Side-chain substitutions in a minibinder against a Burkholderiales GNAT protein

Our target was a Burkholderiales protein of the GNAT family, whose members typically transfer acyl groups.

Target sequence: MGTDIYVSTLTADLEQQFIDAVGQSRKLHAPWVSPPSTAQEFQGYLARVQEPSGAAFVIWEWRSDGFAGVVQITNILMDPFRSAHIDFFAFSGFEGKGLMKEGLAHVVKQVFRTSKLHRLEANIQPENKAAIALVKSCGFKLEGLSPAFMKVGGRWRDHERWALLSA

Starting 64-residue minibinder: MRAQLLELLAKNASEEDDDVLIVEEDGGELKLVFFVKKSGDDDDDDDDDERILEEIKEKVERRR

Here is the predicted structure of the unmutated complex.
Amino acid sequence: MGTDIYVSTLTADLEQQFIDAVGQSRKLHAPWVSPPSTAQEFQGYLARVQEPSGAAFVIWEWRSDGFAGVVQITNILMDPFRSAHIDFFAFSGFEGKGLMKEGLAHVVKQVFRTSKLHRLEANIQPENKAAIALVKSCGFKLEGLSPAFMKVGGRWRDHERWALLSA
Amino acid sequence: MRAQLLELLAKNASEEDDDVLIVEEDGGELKLVFFVKKSGDDDDDDDDDERILEEIKEKVERRR
Repeated sequence: MGTDIYVSTLTADLEQQFIDAVGQSRKLHAPWVSPPSTAQEFQGYLARVQEPSGAAFVIWEWRSDGFAGVVQITNILMDPFRSAHIDFFAFSGFEGKGLMKEGLAHVVKQVFRTSKLHRLEANIQPENKAAIALVKSCGFKLEGLSPAFMKVGGRWRDHERWALLSA
Repeated sequence: MRAQLLELLAKNASEEDDDVLIVEEDGGELKLVFFVKKSGDDDDDDDDDERILEEIKEKVERRR
């Protein structure tokens, strides 16, 4: 055992487990994120995060093999930006245990160690104090506010831009 | 320009001692499973890496 988690890439065989976990996590997710909740939505999402500009990782709790959450990377742009967006969500029953902090820290470390990326951005609604605390604990710094940045749950929501730069 | 993050992760894992990594490919889908080694891994309570690797592989197979 060596850690509280293990991490895998998101793959097609996880479809039903993912959909079930999202269905059990509506209270945890709304109004912050709206992950795929049907087979068709999952298949589209998986195709997008498997494109060269993306990646998605599952965070598992080691002791229980619990399906704890997802860390995703999208919009990978190389020179002159060398940047990407990072986002994450936990599943109900696994929040508040430090698993997503460990998972996010691990993914960030691997991304910077193995790629030429210089910058990772997370855009987080100002009211999502848990997500803000998580990225802050991983070294992200607040850069500004983007009014009406993204439509979530039928409404255009302000987001704070948090960023981490490679050393 | 195309970024191939998963391929980079798979390639560079064998060059790093920080993680235990399992790489599988099935029907063109690249599946990576990795486990972070913690600092202070000189503790005798740490299990044999081979046993940990086999447990990880077994977990992945049962969930397929």

The site centered on the target's strand around Val7 and Thr9, which paired with the binder's second strand. The binder's first helix lay against target Phe57, Ile76 and Val111, and its second against Trp62 and Asp65. Nothing here was measured: every structure and binding outcome was a computed prediction.

Each mutant was made from, and compared with, the best design so far, called the parent. All substitutions were in the binder.

1. The first mutant combined Phe34Trp, Lys57Arg and Lys59Arg. Phe34, in the second strand, paired with target Val7 and touched Phe57 and His106. In the second helix, Lys57 had no steady partner, while Lys59 lay against target Tyr6 and Trp62 and formed a salt bridge with Asp65. The model suggested lower affinity than before. No reliable bound arrangement emerged, so no single substitution could be blamed.

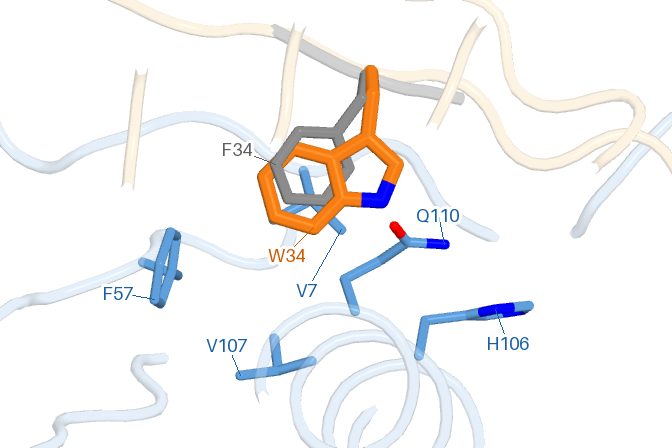
Phe34Trp beside target Val7, Phe57 and His106, with the old side chain gray, the new one orange and target residues blue. Each close-up shows one of several predicted models, with close polar atoms joined by dashes; the text follows the consensus of the predictions, so the two can differ.

2. Next came Arg2Asn, Leu5Phe, Leu32Ile and Ile52Tyr. Arg2 and Ile52 grazed target Pro52 and Met1, respectively. Leu5 nestled against target Ile76 and Val111, and Leu32 lay along Thr9, hydrogen-bonded through its backbone. In terms of predicted binding, this was a step backward. The placement became uncertain; crowding by the new rings or altered branching at position 32 might have contributed.

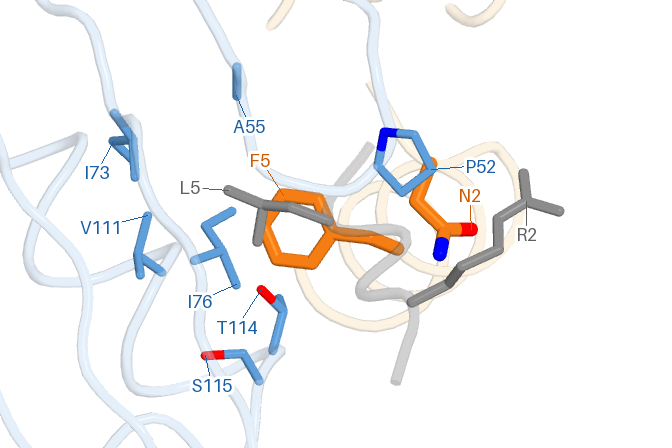
Leu5Phe and Arg2Asn near target Pro52, Ile76 and Val111.

3. This mutant paired Glu29Gln with Lys59Arg. Glu29, in the second strand, touched target Thr11, hydrogen-bonded to Ala12 and Gln50, and sat near the like charge of Asp13. Lys59 met target Tyr6, Trp62 and Asp65. The computed interface was about as good as the parent's, which we kept. Gln29 escaped the repulsion but retained only the Ala12 bond, while Arg59 added a hydrogen bond to the target's Trp62 backbone. Gains and losses may have canceled.

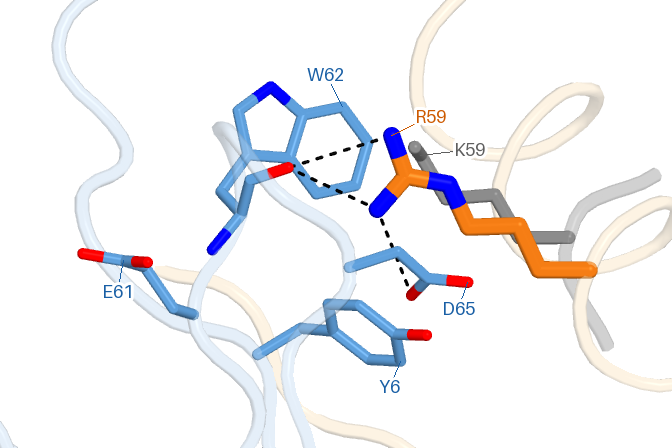
Lys59Arg beside target Tyr6, Trp62 and Asp65.

4. Here we had Glu29Thr, Lys31Asn, Lys38Tyr and Asp47Trp. Glu29 and Lys31 both touched target Thr11, and Lys31 formed a salt bridge with Asp13. Lys38, in a loop, met target Gly2 and Thr3; Asp47 had no regular partner. Against the target, this form was predicted to perform worse. It could not be placed reliably, and losing the salt bridge was only one possible cause.

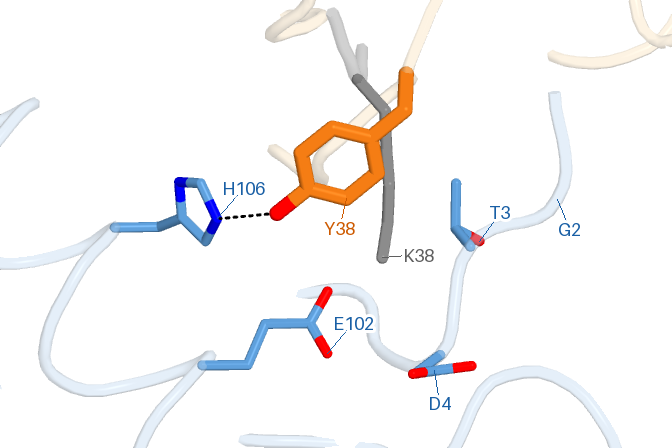
Lys38Tyr near target Gly2, Thr3 and Asp4.

5. Gln4Ala changed a first-helix residue that just brushed target Pro52. The comparison predicted equivalent binding, and the parent stayed. Alanine brushed the same proline, suggesting that the glutamine side chain contributed little here.

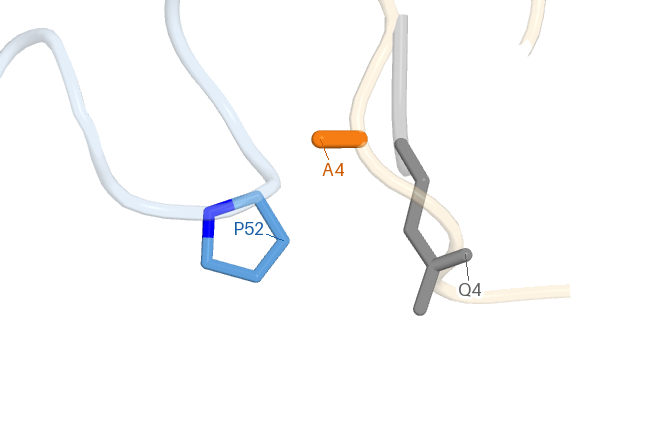
Gln4Ala beside target Pro52.

6. Asn12Asp, Asp19Leu, Lys59Arg and Arg62Glu came together. Asn12 touched target Thr114, Asp19 hydrogen-bonded to Gln110, and Lys59 and Arg62 both formed salt bridges with Asp65. The predicted effect on binding was negative. No dependable complex emerged. Glu62 would have faced target Asp65 with a like charge, and Leu19 lacked a hydrogen-bonding side chain, but neither was tested alone.

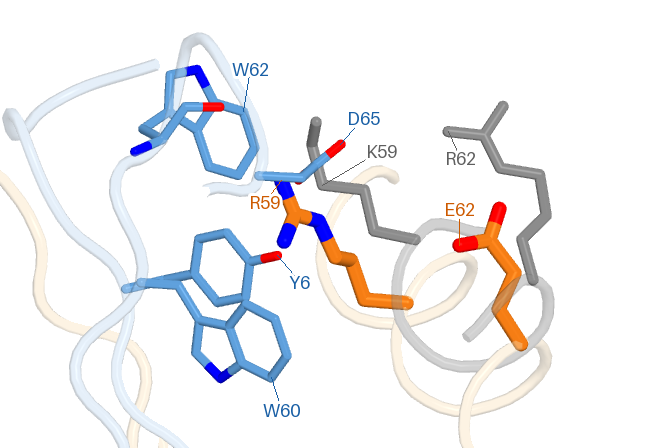
Lys59Arg and Arg62Glu near target Trp62 and Asp65, with the mutant laid onto the parent's pose.

7. This mutant carried Met1His, Leu8Phe, Leu30His and Ile52Leu. Met1 had no steady partner, and Ile52 skimmed the target's Met1. Leu8 rested on target Ser115, and Leu30's backbone hydrogen-bonded to Thr9. The model suggested reduced affinity. With no trustworthy placement, there were no contacts to explain why.

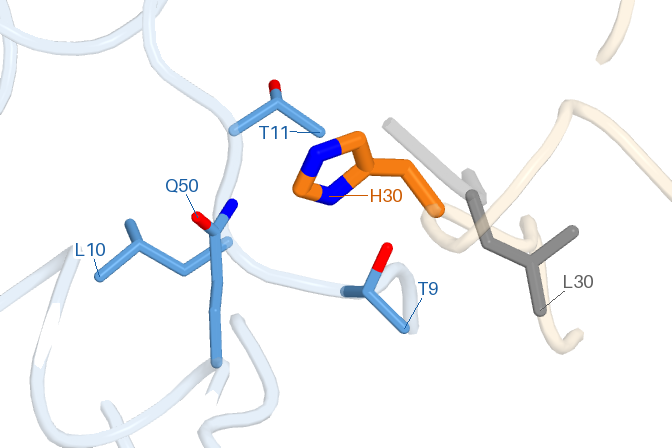
Leu30His near target Thr9, Leu10 and Thr11.

8. Leu32Val, on its own, shortened the strand residue that paired with and leaned on target Thr9. For predicted binding, it was a setback. The complex became uncertain. Valine generally suits strands, so leucine's reach or shape may have mattered more than strand preference.

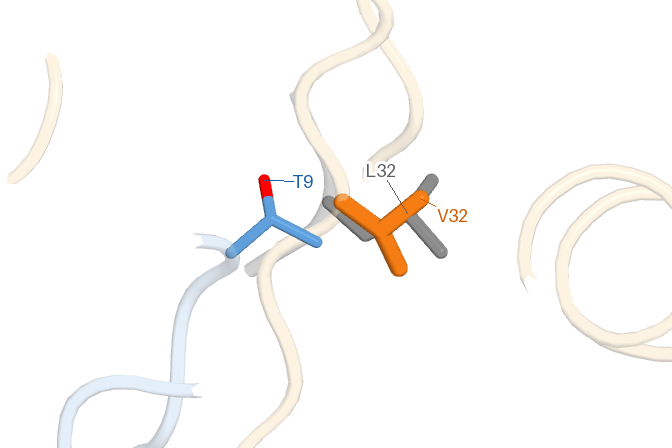
Leu32Val beside target Thr9.

9. Next were Ala3Ser, Leu6Val and Asp48Glu. Ala3 grazed target Pro52, Leu6 in the first helix touched Thr9 and Phe57, and Asp48 had no steady partner. The interface was predicted to improve, and this mutant became the parent. Ser3 hydrogen-bonded to the backbones of target Gln50 and Gly54, Val6 kept only Thr9, and Glu48 brushed target Met1. The binder's Met1 and Gln4 also settled against Pro52. A better-anchored amino terminus was a plausible reason, though no substitution was isolated.

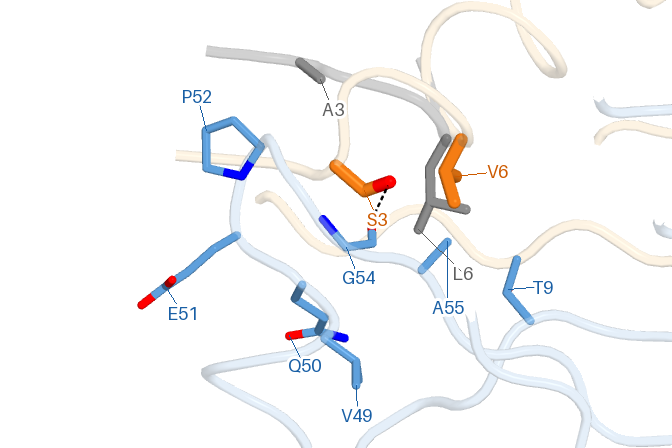
Ala3Ser and Leu6Val near target Thr9, Gln50, Pro52 and Gly54, with the old binder laid onto the new pose.

10. Lys59Arg was now tried alone. In this parent, Lys59 touched target Tyr6 and Trp62, hydrogen-bonded to the Trp62 backbone and paired with the charge of Asp65. This form was predicted to outperform the parent and was carried forward. Arginine kept the same partners, so the contacts alone did not explain the gain. Its broad, flat guanidinium group may have suited an aromatic and acidic patch, a benefit perhaps masked by its companions in earlier mutants.

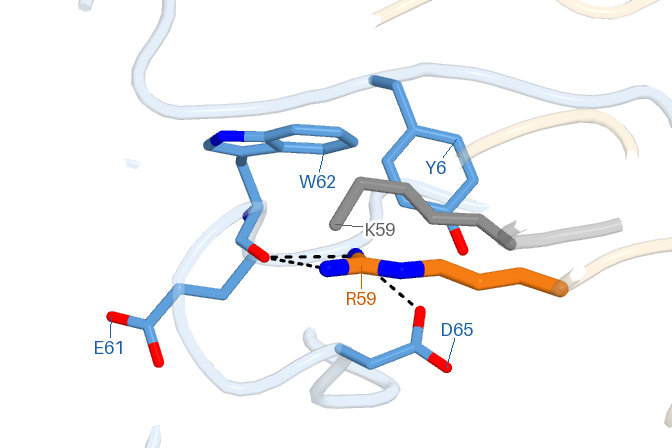
Lys59Arg with target Tyr6, Glu61, Trp62 and Asp65.

11. Phe35Leu came with Ile52Leu. In this parent, Phe35 in the second strand touched target Thr3, and Ile52 in the second helix touched Trp62. The computed comparison favored the mutant, and both were kept. Leu35 only skimmed target Thr3 and Trp62, while Leu52 stayed on Trp62. Nearby, binder Lys31, Val33 and Val36 gained contacts with target Thr11, Ser8 and Val7, respectively, so the paired strands may have seated more closely.

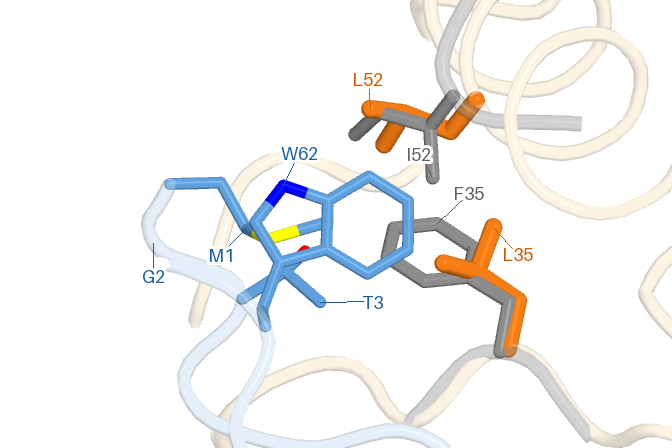
Ile52Leu and Phe35Leu near target Met1, Thr3 and Trp62.

12. This mutant combined Met1Ser, Glu25Val, Lys31Gln and Phe34Trp. Met1 brushed target Gln50, and Glu25, in the first strand, had no steady partner. Lys31 engaged target Thr11 and Asp13; Phe34 touched Val7, His106 and Gln110. The predicted effect was positive, and all were carried forward. Ser1 rested on target Gln50, and Val25 on Thr11 and Asp13. Gln31 gave up the salt bridge but kept a Thr11 hydrogen bond and reached Ser8. Trp34 spread across target Val7, Ser8, Thr9, Phe57 and His106. Broader packing may have helped, but Trp34 had also appeared in unsuccessful mutant 1, so credit stayed with the combination.

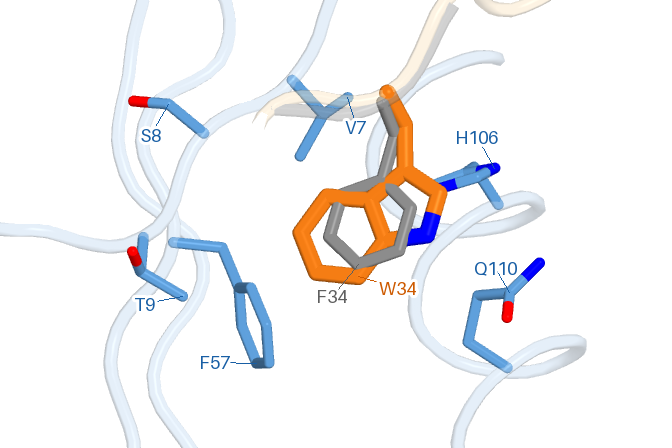
Phe34Trp among target Val7, Ser8, Thr9, Phe57 and His106.

13. Arg2Asn was paired with Leu32Val. Arg2 now made a backbone hydrogen bond with target Gln50 and lay on Pro52, while Leu32 still paired with Thr9. The model suggested weaker affinity. Val32 kept its Thr9 contacts, but Asn2 only grazed Gln50, and binder Gln4 lost its backbone bond to Pro52. A looser amino terminus may have contributed.

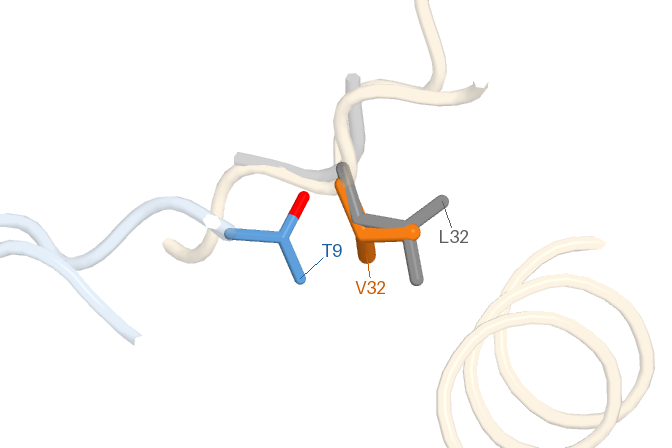
Leu32Val next to target Thr9.

14. Leu21Ala joined Leu32Val. Leu21, in the first strand, had no steady target contact, whereas Leu32 lay on Thr9. In predicted binding, this fell behind the parent. Ala21 stayed clear of the target and Val32 held Thr9, yet binder Ser1 and Arg2 lost their contacts at Gln50 and Pro52. The smaller side chains may have disturbed the binder's own packing.

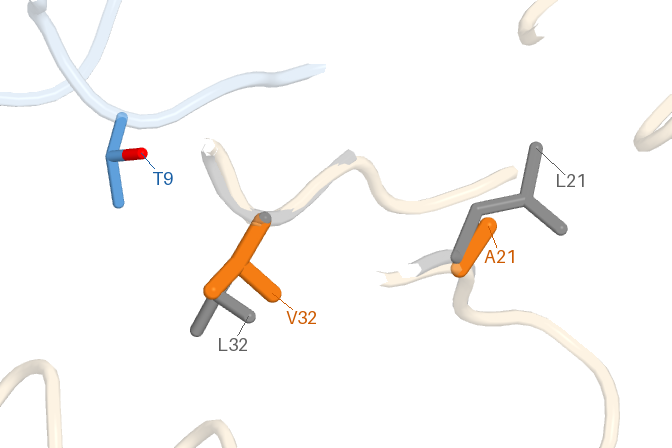
Leu32Val and Leu21Ala, with target Thr9.

15. Gln4Ala was combined with Leu32Val. Gln4 now touched target Pro52 and hydrogen-bonded to its backbone, and Leu32 did likewise with Thr9. The computed interface was poorer than the parent's. Both replacements kept those contacts, and only binder Arg2's packing against Pro52 disappeared, which explained little. Since Gln4Ala had earlier been neutral and Leu32Val unfavorable, valine was the likelier cause.

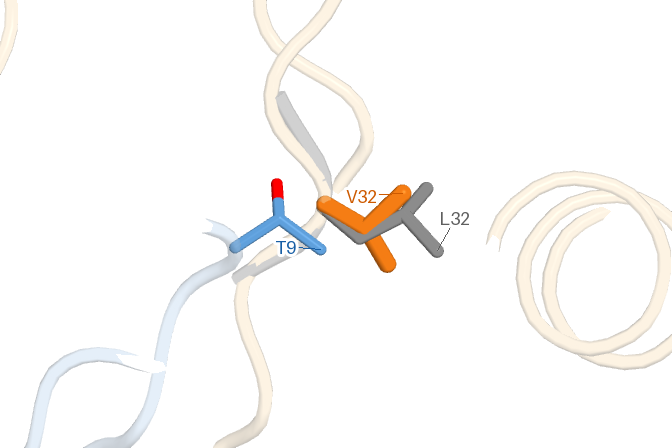
Leu32Val alongside target Thr9.

16. Leu5Ala trimmed the first-helix residue that sat among target Ala55, Ile76 and Val111. This form was predicted to perform far worse. Ala5 merely brushed target Pro52 and Gly54, and binder Ser1 and Arg2 lost their hold on Gln50 and Pro52. Leucine probably filled a hydrophobic pocket that a methyl group could not reach, steadying the amino terminus too.

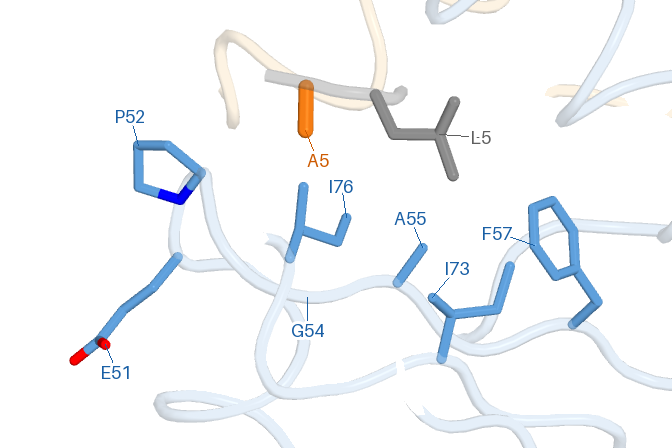
Leu5Ala near target Pro52, Gly54, Ala55 and Ile76.

The best design overall was mutant 12, which accumulated the substitutions of mutants 9 through 12. It had a confidently modeled interface and was predicted to bind far better than the starting design.

Final sequence: SRSQLVELLAKNASEEDDDVLIVEVDGGELQLVWLVKKSGDDDDDDDEDERLLEEIKERVERRR

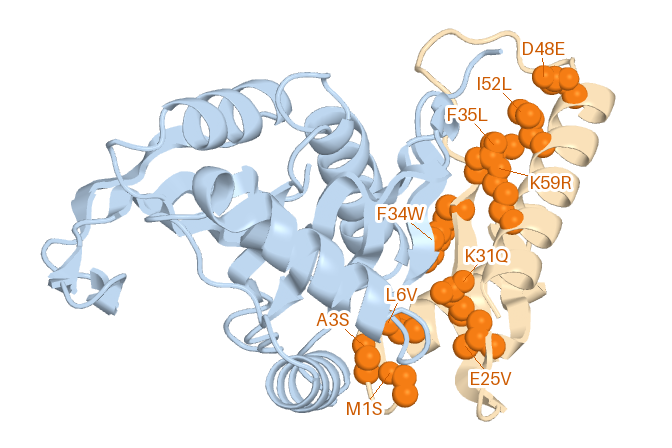
The final complex, with the target pale blue, the binder pale orange and the side chains that differ from the start as orange spheres.

So what did this target want? The predictions favored leucine at binder position 5, reaching target Ala55, Ile76 and Val111, and a binder strand paired with target Val7 and Thr9, with leucine at 32 and a large aromatic at 34. They favored arginine at binder position 59 against target Tyr6, Trp62 and Asp65, with aliphatic residues at 52 and 56 alongside Trp62. With less certainty, because they arrived in groups, they favored a small polar residue at binder position 3 by the target's Gln50 to Gly54 stretch, leucine at 35, and Val25 and Gln31 over target Thr11.

The predictions argued most clearly against shrinking binder Leu5, or replacing Leu32 with valine, even where its backbone bonds survived. More tentatively, they discouraged an acidic side chain facing target Asp65, and changes that loosened the binder's amino terminus from target Gln50 and Pro52.